Engineer: The target is hemerythrin from Burkholderiaceae, with this sequence: MTDSSLTGTATLAPDLLLGEPVTDATHAEFVQLLDAATRADDAGFLAALDAWIDHTRHHFGQEEAWMEAMAFGPQHCHRGEHEQVLAVAGAVRDKVAEGDLALGRRLLSELPGWFDQHVKGMDAMMVNHMRENGFSLIEAPPEQAGQMA

The starting minibinder is: QRRRRRFFRFLRDRIAGQLRWMRFMIPLIESYAADVARDEEEMEEEEEDDEEEEEVEEEARRKERQARRLSLLLDRRFRNFLEFIAYYLANQ

All structures and binding effects here are computed, and none has been tested in an experiment.

What does Asn80His do to the binder in the first round?

Analyst: It performs about level with the parent in silico, so the parent stays. Asn80, on the binder's second helix, only grazes the target's Cys77 and Gly80. Histidine also reaches the target's His76, but just as lightly.

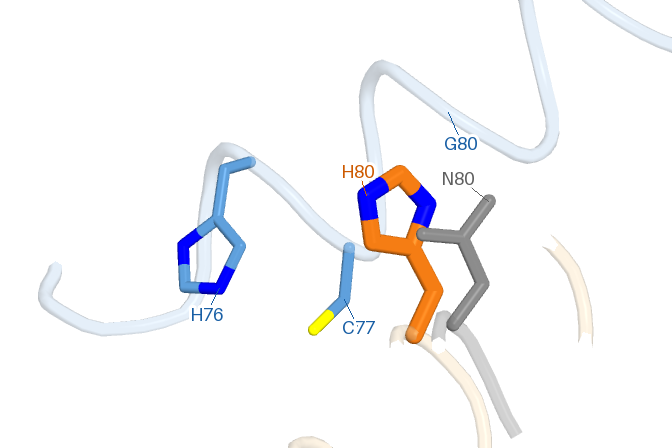
Asn80His beside the target's His76, Cys77 and Gly80, with the old side chain gray, the new one orange and target residues blue. Only one of the repeated predictions is pictured each time, with dashes for its possible hydrogen bonds; the text counts only contacts that most of the models share.

Engineer: What about Lys63Pro with Glu83Arg?

Analyst: The pair underperforms in silico and is dropped. On the second helix, Lys63 gives up a salt bridge to the target's Glu98, and proline may also strain the backbone. Binder position 83 trades a hydrogen bond with the target's His76 for a faint touch on Cys77. Either mutation could be responsible.

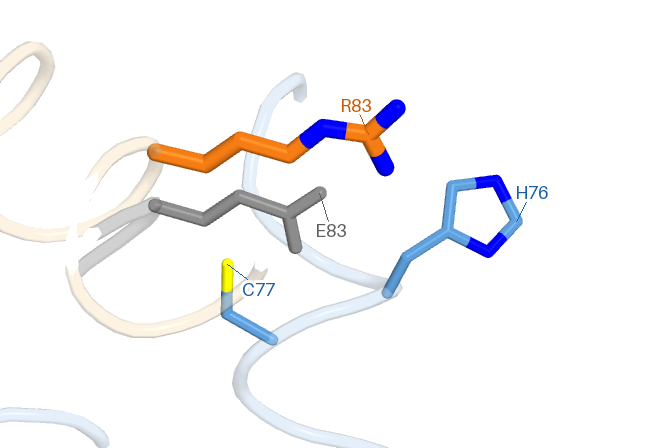
Glu83Arg with the target's His76 and Cys77.

Engineer: And Arg14Gln, on the first helix?

Analyst: That design is more likely to bind, by the model, and becomes the parent. Arginine forms a salt bridge with the target's Glu81 and a hydrogen bond to the backbone of Gln117. Glutamine loses the bridge, but bonds to both the backbone and side chain of Gln117, while the binder's Gln18 takes up Glu81. The shorter, neutral side chain may fit this polar patch better.

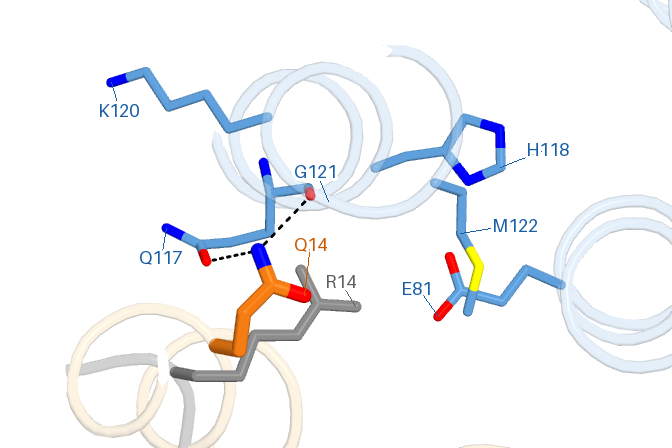
Arg14Gln near the target's Glu81, Gln117, Gly121 and Met122.

Engineer: How do Arg76His and Phe84Leu fare together?

Analyst: They underperform by a wide margin in silico, and neither is kept. The binder's Arg76 loses its salt bridge to the target's Glu83, as expected for a shorter, mostly neutral histidine. Phe84, also on the second helix, rests against the target's Cys77, Gly121, Met122 and Met125, whereas leucine retains only the methionines. This round cannot divide the blame.

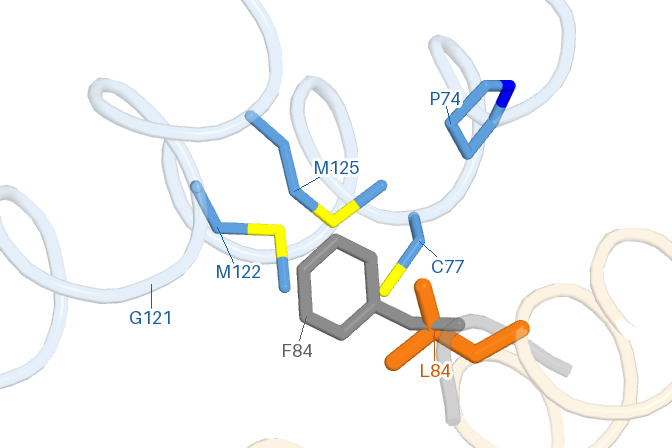
Phe84Leu with the target's Cys77, Gly121, Met122 and Met125.

Engineer: What happens with Leu74Ser and Asn80Tyr?

Analyst: The model makes this variant less likely to bind, so the parent stands. Serine loses Leu74's light touch on the target's Gln84, while tyrosine adds the target's His76 to the existing Cys77 contact. Farther off, the binder's Phe24 slips from the target's Val88 and Val92. That lost packing may matter, but it cannot be traced to either mutation.

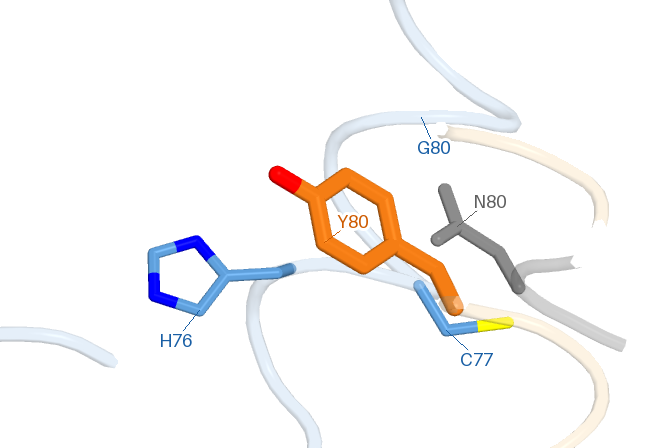
Asn80Tyr beside the target's His76, Cys77 and Gly80.

Engineer: And Phe84Leu alone?

Analyst: It is far less likely to bind, by the model, and is discarded. Leucine reaches the target's Cys77, Met122 and Met125 but misses Gly121, and the binder's Gln14 loses its bond to the Gln117 backbone. This mutation is thus enough for a large predicted loss. A flat ring probably covers the glycine and methionine surface better than a smaller, branched side chain.

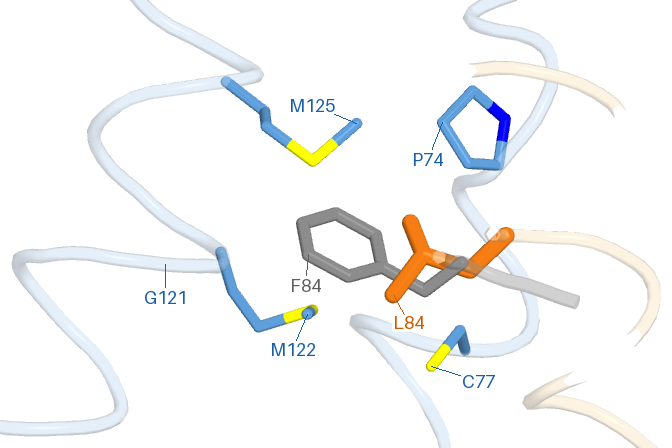
Phe84Leu among the target's Cys77, Gly121, Met122 and Met125.

Engineer: What does Asp13Asn change?

Analyst: Its performance in silico is essentially unchanged, and it is not adopted. Asp13, on the first helix, has no lasting contact with the target, and asparagine merely brushes the target's Gln117. The charge here seems to matter little.

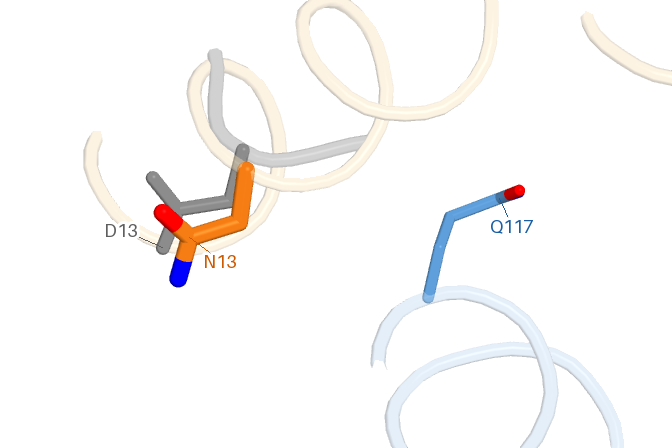
Asp13Asn near the target's Gln117.

Engineer: How about Leu70Asp?

Analyst: It underperforms the parent in silico and is set aside. Leu70, on the second helix, lies against the target's Ala87 and Val88. Aspartate holds neither, and the binder's Phe24 loses the target's Val88, Val92 and Leu103. A short, charged side chain probably prefers water to this nonpolar surface.

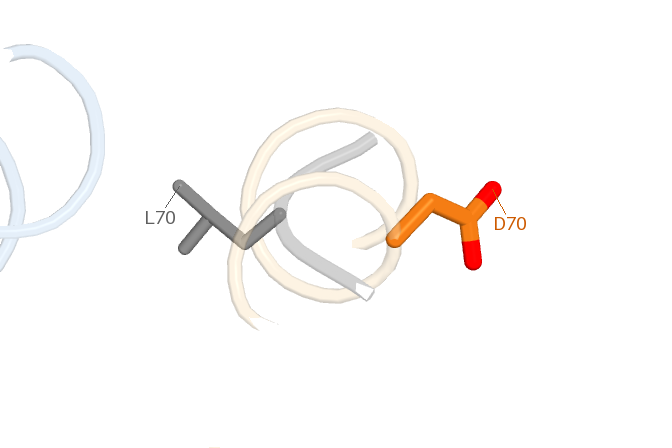
Leu70Asp, with the old binder superimposed on the new pose.

Engineer: What comes of Tyr32Arg with Leu73Val?

Analyst: The design is about as likely to bind as the parent, by the model, so the parent remains. Tyr32, on the first helix, sits against the target's Ala91 and Lys95 and bonds to the Ala91 backbone. Arginine instead forms salt bridges with the target's Asp94 and Glu98, but brings its positive charge near Lys95, so gains and losses may cancel. On the second helix, valine preserves Leu73's contacts with the target's Glu83 and Gln84.

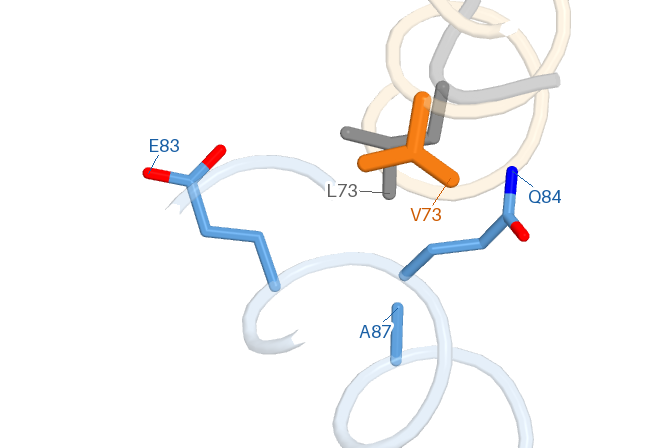
Leu73Val with the target's Glu83, Gln84 and Ala87.

Engineer: And Gly17Leu?

Analyst: It underperforms heavily in silico and is not kept. Gly17, on the first helix, scarcely meets the target's Gln117, while leucine presses against it. Elsewhere, the binder's Gln18, Leu28 and Tyr88 lose the target's Glu81, Lys95 and Met125, respectively. Leucine may be too bulky for the gap, disturbing how the helices sit.

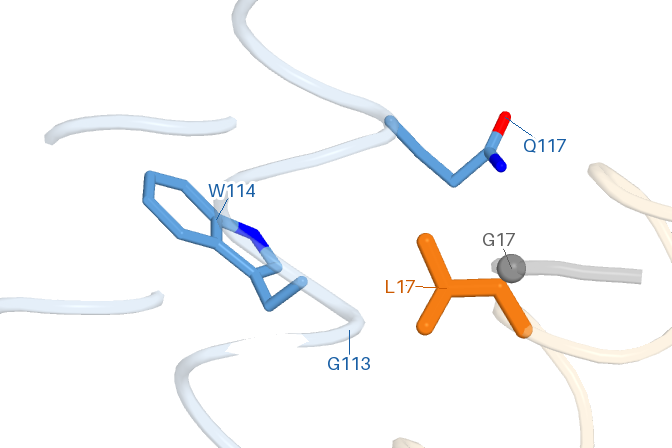
Gly17Leu facing the target's Gly113, Trp114 and Gln117.

Engineer: What about Trp21Met plus Tyr87Trp?

Analyst: By the model, that combination is less likely to bind, and it goes no further. The binder's Trp21 nestles among the target's Val85, Val88, Leu107, Leu111 and Trp114 and hydrogen-bonds to Gln84. Methionine keeps much of the packing but loses Leu111 and the bond. At binder position 87, tryptophan retains the target's Pro74 but loses tyrosine's contacts with Phe72 and Met125. Both sites give something up, so the cause is unresolved.

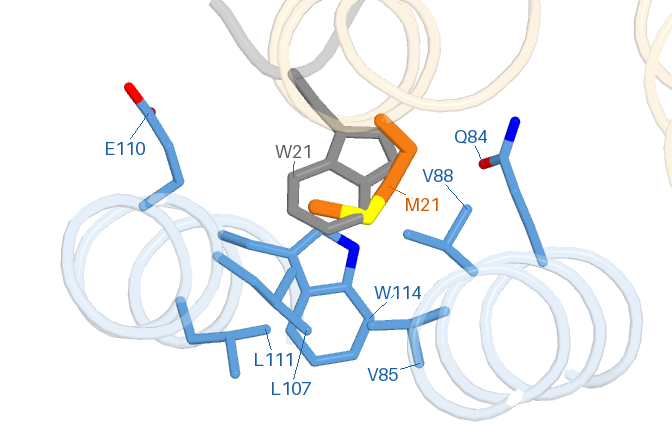
Trp21Met among the target's Gln84, Val85, Val88, Leu107, Leu111 and Trp114.

Engineer: How does Gln14Glu with Phe84Asp turn out?

Analyst: It underperforms in silico, leaving the parent in place. Glutamate loses Gln14's bonds to the target's Gln117 and sits near the similarly charged Glu81. Aspartate leaves the target's Gly121, Met122 and Met125 and hydrogen-bonds to His76 and Cys77 instead. Charge repulsion and lost packing could both contribute, though the contacts don't establish why the drop is smaller than with Phe84Leu.

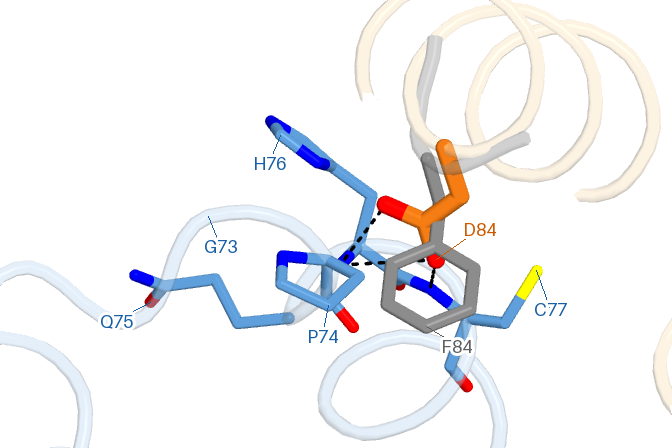
Phe84Asp by the target's Pro74, His76 and Cys77, with the old binder superimposed on the new pose.

Engineer: And Gly17Ala?

Analyst: It roughly matches the parent in silico and is not carried forward. Alanine turns glycine's faint touch on the target's Gln117 into packing, without the losses seen with leucine. There appears to be room for a methyl group, but little to gain from it.

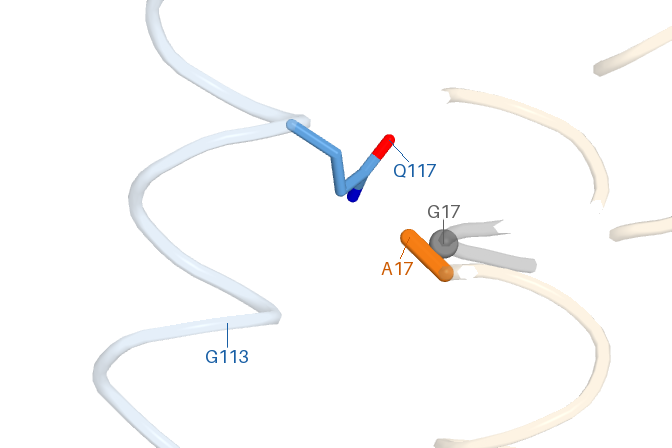
Gly17Ala facing the target's Gly113 and Gln117.

Engineer: What do Pro27Glu and Leu82Phe do?

Analyst: Together they outperform the parent in silico, and both are carried forward. Pro27 has no steady hold on the target, whereas glutamate forms a salt bridge with the target's Arg106. Removing proline may also regularize the first helix, where the binder's Ser31 gains a hydrogen bond with the target's Lys95. Binder position 82 has no stable target contact before or after. Glu27 offers the more direct explanation, but neither mutation is tried alone.

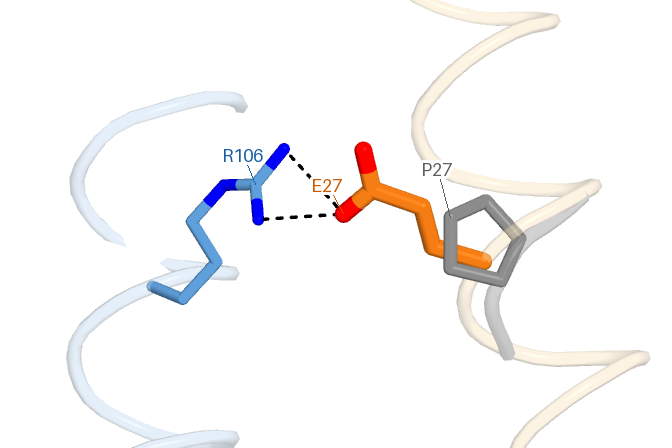
Pro27Glu with the target's Arg106.

Engineer: And Asn80Pro?

Analyst: The design is no more or less likely to bind, by the model, so the parent is retained. Proline leans on the target's Cys77 just as asparagine does. It can disrupt a helix, and the contacts don't explain why it is tolerated here.

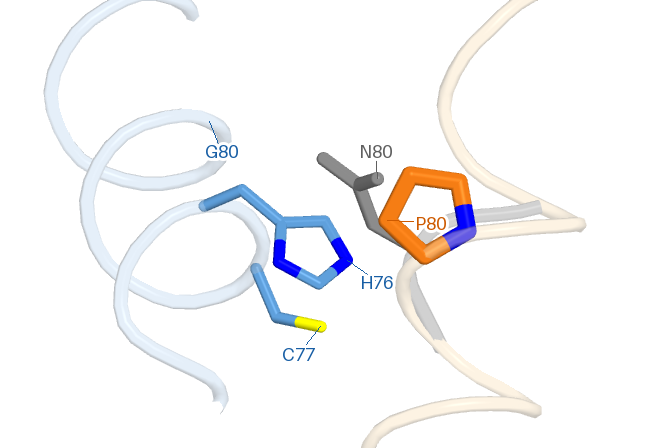
Asn80Pro beside the target's His76, Cys77 and Gly80.

Engineer: Which design is best overall?

Analyst: The one carrying Arg14Gln, Pro27Glu and Leu82Phe. It far outperforms the start in silico, and its interface is predicted with confidence. Its sequence is: QRRRRRFFRFLRDQIAGQLRWMRFMIELIESYAADVARDEEEMEEEEEDDEEEEEVEEEARRKERQARRLSLLLDRRFRNFFEFIAYYLANQ

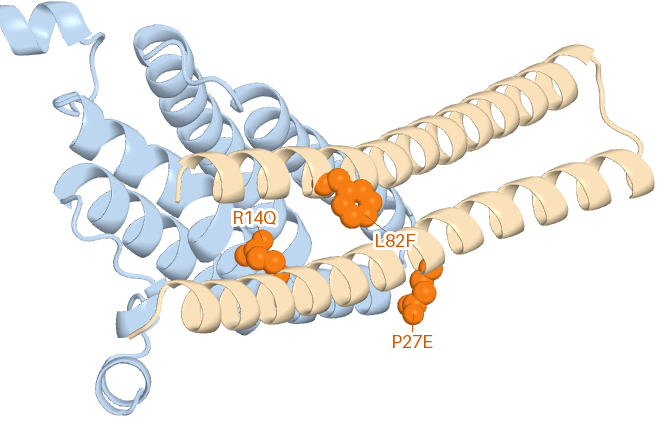
The final complex, with the target pale blue, the binder pale orange and side chains that differ from the start as orange spheres.

Engineer: What does this target want from a binder?

Analyst: The predictions favor nonpolar packing in two areas. In one, the binder's Trp21, Phe24, Met25, Leu28 and Leu70 cover the surface around the target's Val88, Val92 and Leu107. In the other, the binder's aromatic Phe84, Tyr87 and Tyr88 gather around the target's Met125. Single mutations support a ring at binder position 84 and a hydrophobic side chain at 70, while the rest is inferred from contacts and paired mutations.

Around these areas, the predictions favor matched polar partners: a neutral glutamine at binder position 14 for the target's Gln117, probably glutamate at 27 for its Arg106, and the retained Arg20 and Arg76 for its Glu110 and Glu83. Binder positions 13 and 80 look fairly tolerant. The model suggests keeping position 17 as small as glycine or alanine, and avoiding a negative charge at 70 or a smaller replacement for Phe84.